An antibody Fv against a bacterial nucleotidyl transferase domain

An aspartate on one of the target's strands lies where the two antibody chains meet, with a lysine, an arginine and a glutamate of the starting design around it. The target is a bacterial polymerase nucleotidyl transferase domain-containing protein. All structures and binding outcomes here are predictions, and none has been checked by experiment.

Target sequence: MSIMSDMFKKAVLQKLQEHREALRQVYGVQSLILFGSVARSTANPTSNVDLFVTFAEPATFDQYMNLKFHLEDLLQCSVDLVTKGAVRPHIMPKIEREGVHAA

Starting heavy and light variable domains: VH: EVQLVESGGDLVKPGGSLKLSCAASGFTFSKYKMSWVRQTPDKRLEWVATISPSGLSTYYPDTVKGRFTISRDNAKNTLYLQMSSLKSEDTAMYYCTRGFYNPEAPVELIDYWGQGTSVTVSS VL: NIMMTQSPSSLAVSAGEKVTMNCKSSQSLSKVLTGNNALAWYQQKPGQSPKLLIYWASTRHSGVPDRFTGSGSGTDFTLTISSVQTEDLAVYYCHQYRNTLHFTFGGGTKLEIK

Here is the predicted structure of the unmutated complex.
Amino acid sequence: MSIMSDMFKKAVLQKLQEHREALRQVYGVQSLILFGSVARSTANPTSNVDLFVTFAEPATFDQYMNLKFHLEDLLQCSVDLVTKGAVRPHIMPKIEREGVHAA
Amino acid sequence: EVQLVESGGDLVKPGGSLKLSCAASGFTFSKYKMSWVRQTPDKRLEWVATISPSGLSTYYPDTVKGRFTISRDNAKNTLYLQMSSLKSEDTAMYYCTRGFYNPEAPVELIDYWGQGTSVTVSS
Amino acid sequence: NIMMTQSPSSLAVSAGEKVTMNCKSSQSLSKVLTGNNALAWYQQKPGQSPKLLIYWASTRHSGVPDRFTGSGSGTDFTLTISSVQTEDLAVYYCHQYRNTLHFTFGGGTKLEIK
């Protein structure tokens, strides 16, 4: 683990938390969970930011893509945005235990 | 019908500058992530730059970072690549490329390539 | 960066023969949560731009003939052409999109028809 990777994780979490209300009101986000290499503090600046999203209401494809691109603009990183329907069922408990709540 | 038409390729000297354009039609340009990919004379494909649909985020590999600038004008449906400090290894066919925007295919994947515009950097 | 290595660099076969070409990545292309492998195959015929054949390692793009089959997972992938046609003369590239803003291509496999 490097200090640089830990600082990157903190910066991502801080940015998402600062925009939490806009994410809820404009994009319908109920929760965001950070996982993957950023959550484990093993990422570099070119790594994807892995986010698991739940929406307050079922999202259309356009709404999902608008959120994905907004997050990429906000974080200036590639975002791998994953929804419940795209996750293998047996992995969901691991996301909730091992993920870091970001918003 | 989707069309991507590149222009602006030319013969330039090392250290020179060149601006490429890509005219897009047949789709809602502002919804799509766009990229430049080049093919060198030995037929290798190299990613050069990517720009978000909004134009607010740009990404480059280290080989061109600081020398190339990707931009877009969503009102004119045009993608640009400003190249400076050109080197002989920048000699290639430059393709304008579009990412997917539909639920049946990965958004990260290139679904359409233009015809290309040729750039030669030589003394 | 995820390095992509293709083999062989070229091969020549007779029409009707089966062809197999390989692509290896320096890191796993499997997305842990979905199981999808972020690997595509492109075909570039002489004088043309690349054209998408296969994505998610094994899904044929619309209009691609059944003779093209993608397989593999993780770091090892294969494109198979079950009965080569004369129009299949091309360079075939594998392409990873696991890292969407740092994507890379294999060096290509040139297929010639005897």
């Amino acid at each position: 683990m490097s200090i640089m990777s830990d600082m990157f994780k903190k910066a991502v979490l801080q940015k998402l938390q600062e925009h939490r209300e806009a994410l809820r009101q404009v994009y319908g986000v109920q929760s965001l969970i950070l996982f993957g290499s950023v959550a484990r503090s093993t990422a570099n600046p070119t790594s994807n930011v892995d986010l698991f999203v739940t929406f307050a209401e079922p999202a259309t494809f356009d709404q999902y893509m608008n959120l994905k691109f907004h997050l990429e603009d906000l974080l200036q990183c590639s975002v791998d945005l994953v929804t419940k329907g795209a996750v293998r069922p047996h992995i969901m408990p691991k996301i909730e235990r091992e993920g870091v709540h970001a918003a | 019908e989707v069309q991507l038409v590149e222009s602006g390729g030319d013969l330039v000297k090392p250290g020179g500058s060149l601006k490429l354009s890509c005219a897009a039609s047949g789709f809602t340009f502002s919804k799509y992530k766009m990229s430049w990919v080049r093919q060198t004379p030995d037929k290798r494909l190299e990613w050069v730059a990517t720009i978000s649909p909004s134009g607010l985020s740009t990404y480059y590999p280290d080989t061109v970072k600081g020398r190339f600038t990707i931009s877009r004008d969503n009102a004119k449906n045009t993608l640009y690549l400003q190249m400076s400090s050109l080197k002989s290894e920048d000699t290639a066919m430059y393709y304008c490329t579009r990412g997917f925007y539909n639920p049946e295919a990965p958004v990260e994947l290139i679904d359409y390539w233009g015809q290309g515009t040729s750039v030669t950097v030589s003394s | 960066n995820i390095m992509m290595t293709q083999s062989p660099s070229s091969l020549a076969v007779s029409a009707g023969e089966k062809v197999t070409m390989n692509c290896k990545s320096s890191q796993s292309l499997s997305k842990v949560l979905t199981g999808n492998n972020a690997l595509a195959w492109y075909q570039q015929k002489p004088g043309q731009s690349p054209k998408l054949l296969i994505y998610w390692a094994s899904t044929r793009h619309s209009g691609v003939p059944d003779r093209f089959t993608g397989s593999g997972s993780g770091t090892d992938f294969t494109l198979t052409i079950s009965s080569v046609q004369t129009e299949d003369l091309a360079v075939y590239y594998c392409h990873q999109y696991r890292n969407t803003l740092h994507f890379t291509f294999g060096g290509g496999t040139k297929l010639e028809i005897k």

Numbering runs sequentially along each chain. Antibody residues are marked heavy or light, and unmarked residues belong to the target. The aspartate is Asp80. The heavy chain covers a helical face from Phe61 to Asp73, while the light chain reaches the neighbouring strands and loops. Each candidate is built on the reference, the best design so far, and compared with it.

Under light p.Leu33Ala/p.Gly35Tyr, predicted binding is far worse, and no reliable pose emerges. In CDR-L1, light Leu33 nestles among Phe35, Val82, Ile91 and Ile95 and makes a backbone hydrogen bond with Arg88, which light Gly35 only grazes. Alanine may underfill this hydrophobic patch, or tyrosine may crowd the loop.

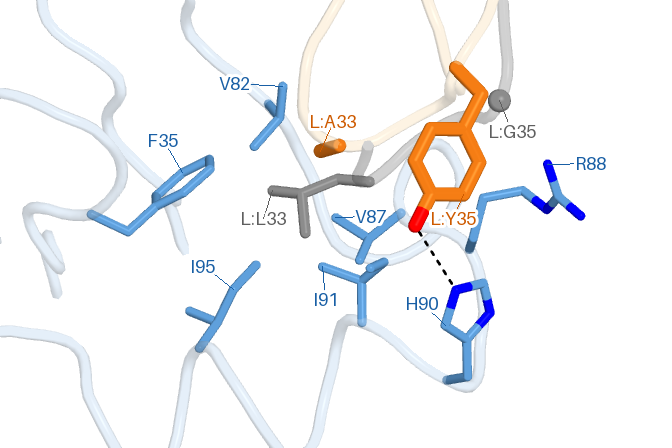
Light p.Leu33Ala/p.Gly35Tyr near Phe35, Val82, Arg88, Ile91 and Ile95, with old side chains gray, new ones orange and target residues blue. The close-ups each come from a single predicted structure, whose polar contacts are dashed; the description keeps to bonds found in a majority of the models.

The substitution heavy p.Tyr101Asn weakens predicted affinity. This CDR-H3 tyrosine lies against Phe61, Met65 and Phe69 and hydrogen bonds to Asp62. Asparagine keeps only Phe61, probably being too small and polar to cover the helical face.

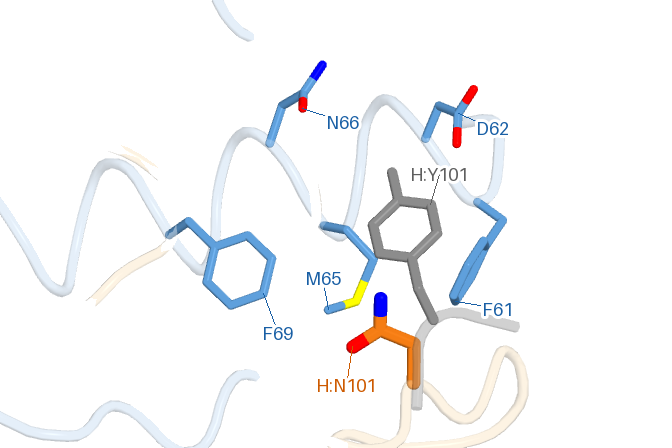
Heavy p.Tyr101Asn beside Phe61, Asp62, Met65 and Phe69.

It seems that light p.Val32Gly is very unfavorable to modelled binding, leaving no trustworthy placement. Light Val32 merely brushes Arg88 and Ile91, so its contacts do not explain the loss. Glycine may loosen the loop that presents light Leu33.

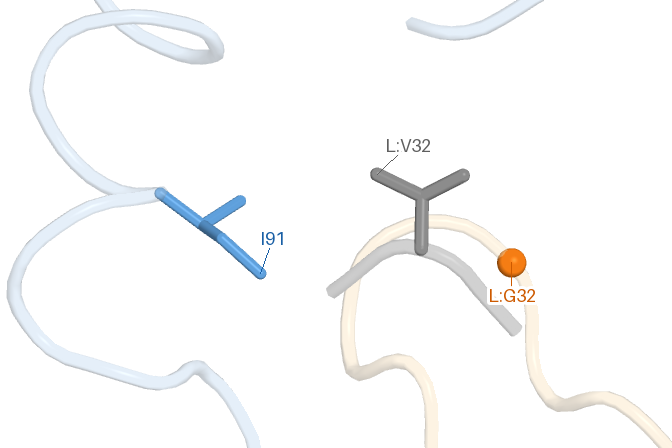
Light p.Val32Gly beside Ile91.

The next candidate, heavy p.Asn102Thr, leaves the predicted complex about as stable as before. Both side chains only skim Phe61, and the reference keeps its asparagine.

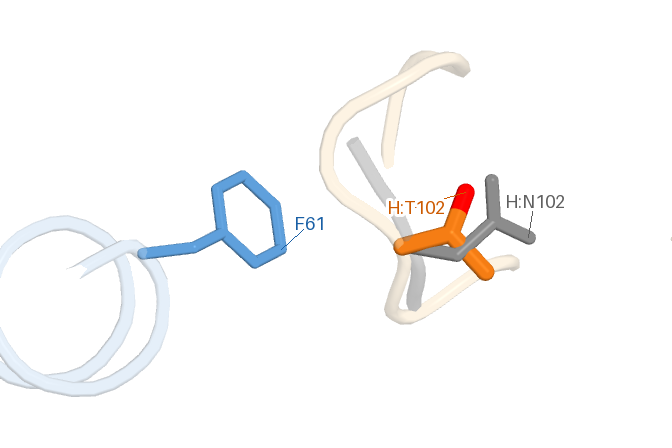
Heavy p.Asn102Thr beside Phe61.

Under light p.Leu101Met/p.His102Arg, predicted binding is better, and this candidate becomes the reference. In CDR-L3, methionine settles against Cys77 and Ser78, which leucine hardly reached, while arginine touches Thr46 less than histidine did. The flexible methionine may fit this loop more closely, though neither substitution is tested alone.

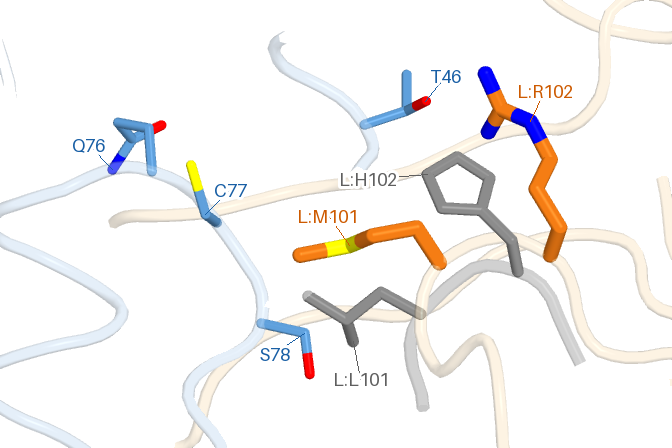
Light p.Leu101Met/p.His102Arg with Thr46, Cys77 and Ser78.

Next, heavy p.Ser54Leu/p.Asn102Ile sharply weakens predicted affinity, and the Fv cannot be placed with confidence. Heavy Ser54 in CDR-H2 hydrogen bonds to Asp73, which a leucine side chain cannot do. That is the likelier cause, since heavy position 102 tolerates threonine, but isoleucine may contribute.

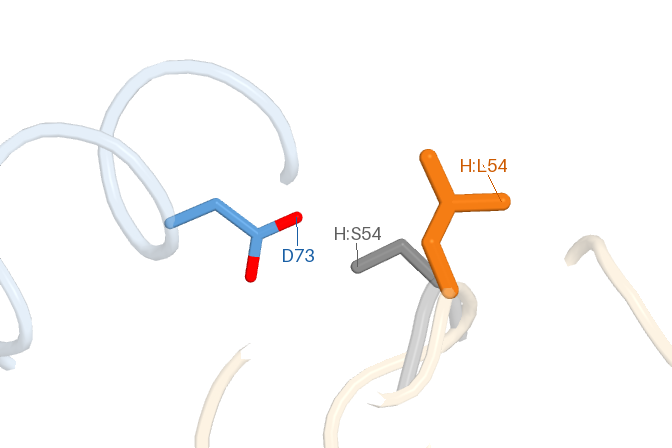
Heavy p.Ser54Leu beside Asp73, with the variant laid onto the earlier pose.

Placed in the reference, heavy p.Pro103Phe appears unfavorable to predicted binding. Both residues rest against Phe61, so the contacts offer no explanation. Proline may help hold CDR-H3 in shape.

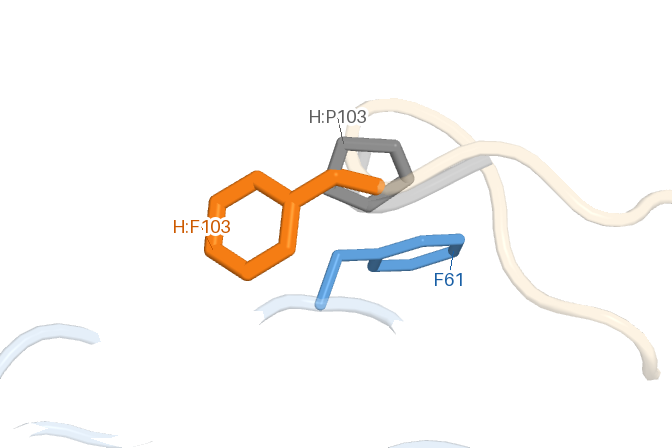
Heavy p.Pro103Phe beside Phe61.

The substitution light p.Thr34Glu strongly destabilizes the modelled complex. Threonine sits against Ala86, whereas glutamate touches both Val82 and Ala86, with the Fv in a different pose. A carboxylate is presumably costly to bury against these nonpolar side chains.

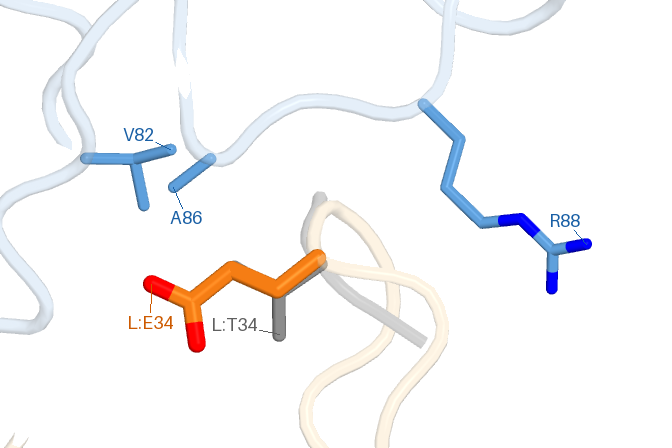
Light p.Thr34Glu with Val82, Ala86 and Arg88.

Under heavy p.Val107Thr/light p.Thr34Asp, predicted binding is far worse. Heavy Val107 lay against Met65 and Lys68, and light Thr34 against Ala86, but neither replacement keeps a stable contact. As the Fv moves, heavy Glu108 loses a salt bridge to Lys68, and light Leu33 loses Ile95 and its backbone bond with Arg88. This fits a dislike of acid at light position 34, although the added polarity at heavy position 107 may also matter.

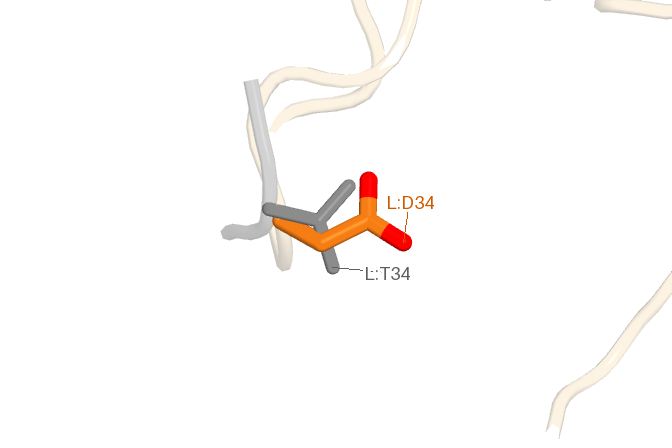
Light p.Thr34Asp with the old binder laid onto the new pose, where no target residue is near enough to draw.

The pair heavy p.Lys33Asp/p.Leu56Lys greatly weakens predicted affinity. Heavy Lys33 touched Phe69 and formed a salt bridge with Glu72, and heavy Leu56 leaned on Asp73. The Fv slides, bringing the new aspartate against Phe61 and the new lysine just within reach of Asp62. Contacts form elsewhere, but heavy Ser52 and Ser54 let go of Asp73. Repulsion from Glu72 could be driving the move.

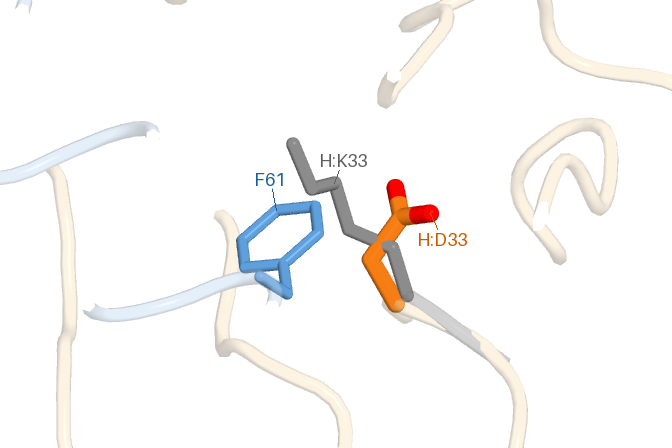
Heavy p.Lys33Asp beside Phe61, with the old binder laid onto the new pose.

It seems that light p.Thr100Glu is highly unfavorable to computed binding, with no dependable pose. The threonine hydroxyl bonds to Ser78. Glutamate would put a longer, negative side chain near Glu72 and Asp80, which probably repel it.

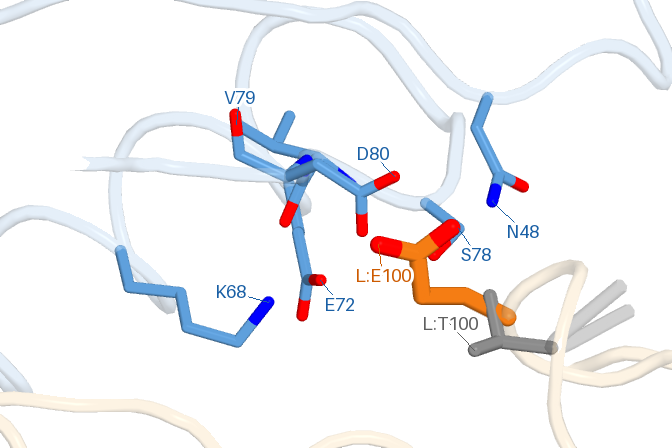
Light p.Thr100Glu near Glu72, Ser78 and Asp80, with the variant laid onto the earlier pose.

The substitution light p.Arg98Tyr stabilizes the predicted complex and is carried forward. Tyrosine keeps the backbone hydrogen bond to Asn48 but gives up arginine's salt bridge with Asp80, so the contacts do not account for the gain. Light Lys31 already pairs with Asp80, perhaps making another positive charge unnecessary.

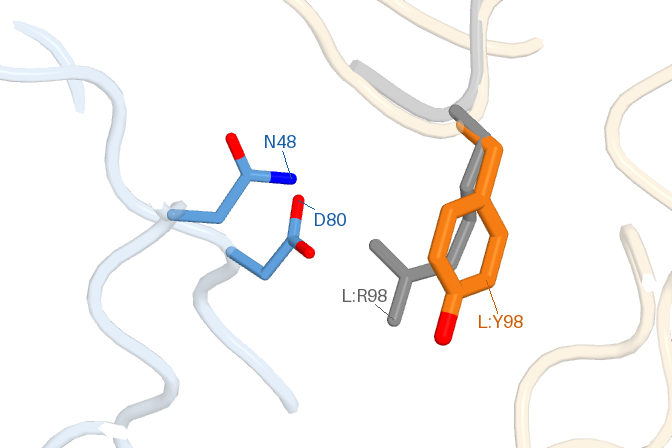
Light p.Arg98Tyr with Asn48 and Asp80.

Under heavy p.Tyr101Phe, predicted binding is worse. The ring still meets Phe61 and Met65, but the Asp62 hydrogen bond and the Phe69 contact are gone. Since only the hydroxyl is removed, it probably both bonds to the target and positions the ring.

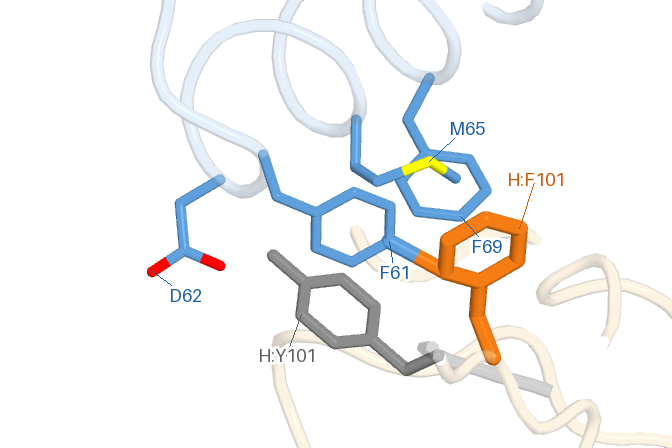
Heavy p.Tyr101Phe with Phe61, Asp62, Met65 and Phe69.

The candidate heavy p.Leu56Gly/p.Ser57Asp weakens predicted affinity severely and yields no credible pose. In the reference, heavy Leu56 covers Asp73 and heavy Ser57 hydrogen bonds to Asp73 and Gln76. Glycine removes that cover and aspartate sets like charges together, and either could be responsible.

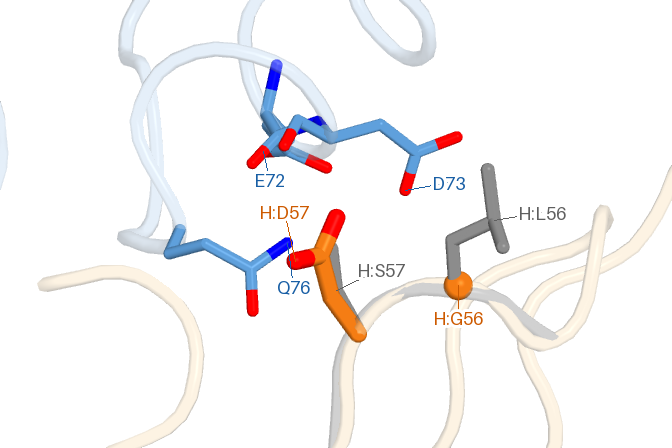
Heavy p.Leu56Gly/p.Ser57Asp near Glu72, Asp73 and Gln76, with the variant laid onto the earlier pose.

It seems that heavy p.Ser52Thr/light p.Thr100Ser is favorable to predicted binding, making this the new reference. Heavy Thr52 preserves the hydrogen bond to Asp73. Light Ser100 keeps its bond to Ser78, adds another through its backbone, and also bonds to Glu72. Light Val32 now rests on Phe35 and light Tyr98 on Asn48, while heavy Lys33 releases Phe69 and Glu72. The smaller serine may let CDR-L3 sit closer, but the credit belongs to the pair.

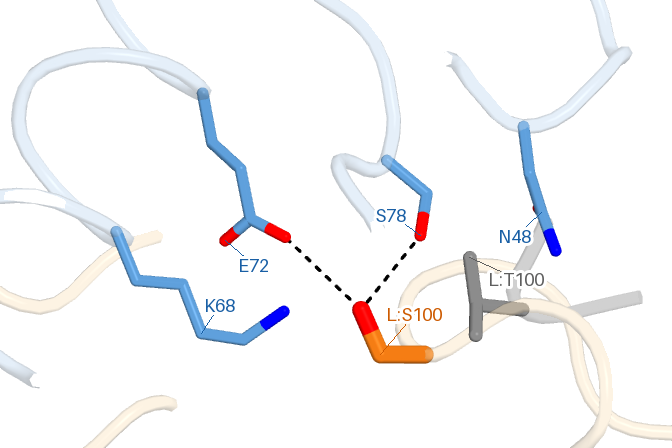
Light p.Thr100Ser with Asn48, Glu72 and Ser78.

Together, heavy p.Pro53Leu/light p.Lys31Arg strongly destabilize the predicted complex. Leucine meets Phe69 as proline did. Arginine retains the Asp80 salt bridge without lysine's close packing, and heavy Glu108 is no longer near Asp80. These modest changes hardly explain so large a loss, though removing proline may reshape CDR-H2.

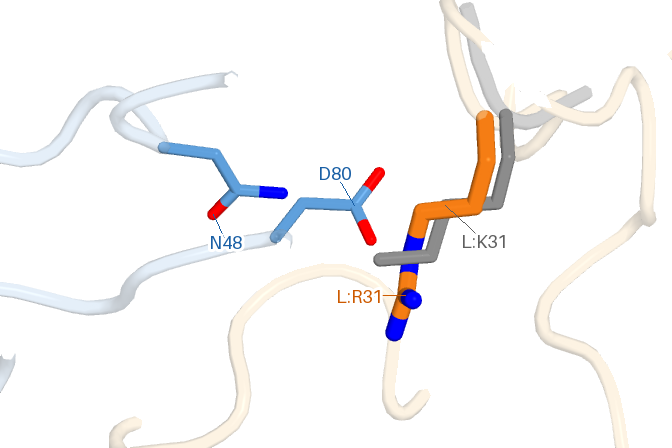
Light p.Lys31Arg with Asn48 and Asp80.

Under light p.Lys31Val/p.Ser100Asp, predicted binding is far worse, and no convincing pose is found. Valine cannot replace lysine's salt bridge to Asp80, and aspartate puts a negative charge where serine bonded to Glu72 and Ser78. The result agrees with that of glutamate at light position 100, though the lost lysine may share the blame.

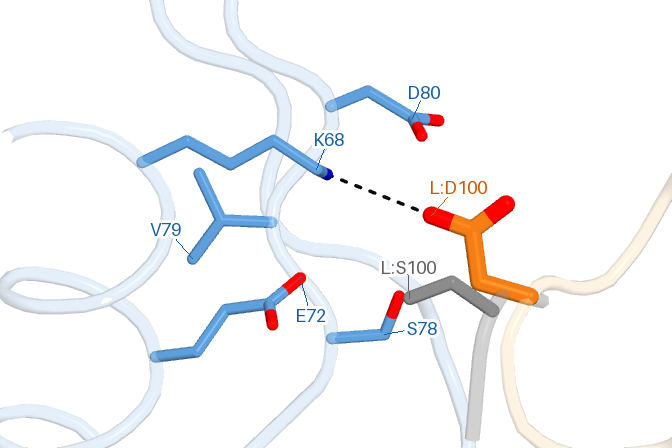
Light p.Ser100Asp near Glu72, Ser78 and Asp80.

The pair heavy p.Leu56Asn/p.Tyr101Val weakens predicted affinity. Asparagine only grazes Asp73 and Gln76, where leucine lay firmly on Asp73. Valine keeps just Met65 of tyrosine's partners, and heavy Val107 comes away from Phe61, Met65 and Lys68. Losing the tyrosine could be enough, given the other substitutions there.

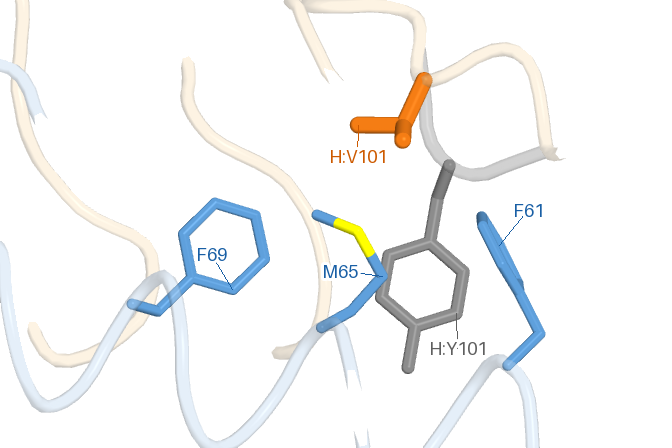
Heavy p.Tyr101Val near Phe61, Met65 and Phe69, with the old binder laid onto the new pose.

The best design carries heavy p.Ser52Thr and light p.Arg98Tyr/p.Thr100Ser/p.Leu101Met/p.His102Arg. It has a confidently modelled interface and is predicted to bind far better than the starting Fv.

Final sequences: VH: EVQLVESGGDLVKPGGSLKLSCAASGFTFSKYKMSWVRQTPDKRLEWVATITPSGLSTYYPDTVKGRFTISRDNAKNTLYLQMSSLKSEDTAMYYCTRGFYNPEAPVELIDYWGQGTSVTVSS VL: NIMMTQSPSSLAVSAGEKVTMNCKSSQSLSKVLTGNNALAWYQQKPGQSPKLLIYWASTRHSGVPDRFTGSGSGTDFTLTISSVQTEDLAVYYCHQYYNSMRFTFGGGTKLEIK

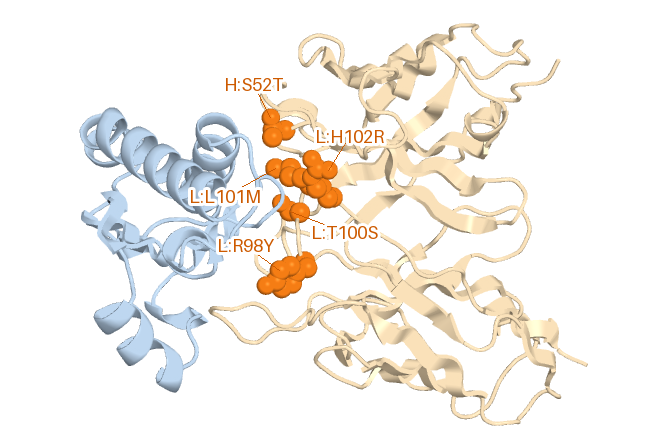
The final complex, with the target pale blue, the binder pale orange and side chains that differ from the start as orange spheres.

The predictions favor a binder that covers two hydrophobic patches and meets the intervening acids largely with hydroxyls. The Phe61, Met65 and Phe69 face wants tyrosine at heavy 101, bonded to Asp62, with proline at heavy 103 and valine at heavy 107 alongside. The patch around Phe35, Val82 and Ile95 is served by light Val32, Leu33 and Thr34. Asp73 takes small hydroxyl side chains at heavy 52, 54 and 57, with leucine at heavy 56. Asp80 pairs with light Lys31, and tyrosine does better than arginine at light 98. Near Glu72 and Ser78, the favored combination is serine at light 100 and methionine at light 101. Several of these preferences rest on paired substitutions.

The predictions argue against acids at light 34 and 100 and, less directly, at heavy 33 and 57. They also discourage glycine at light 32 and replacing the heavy CDR prolines with larger hydrophobic residues. Room for improvement appears mainly in CDR-L3.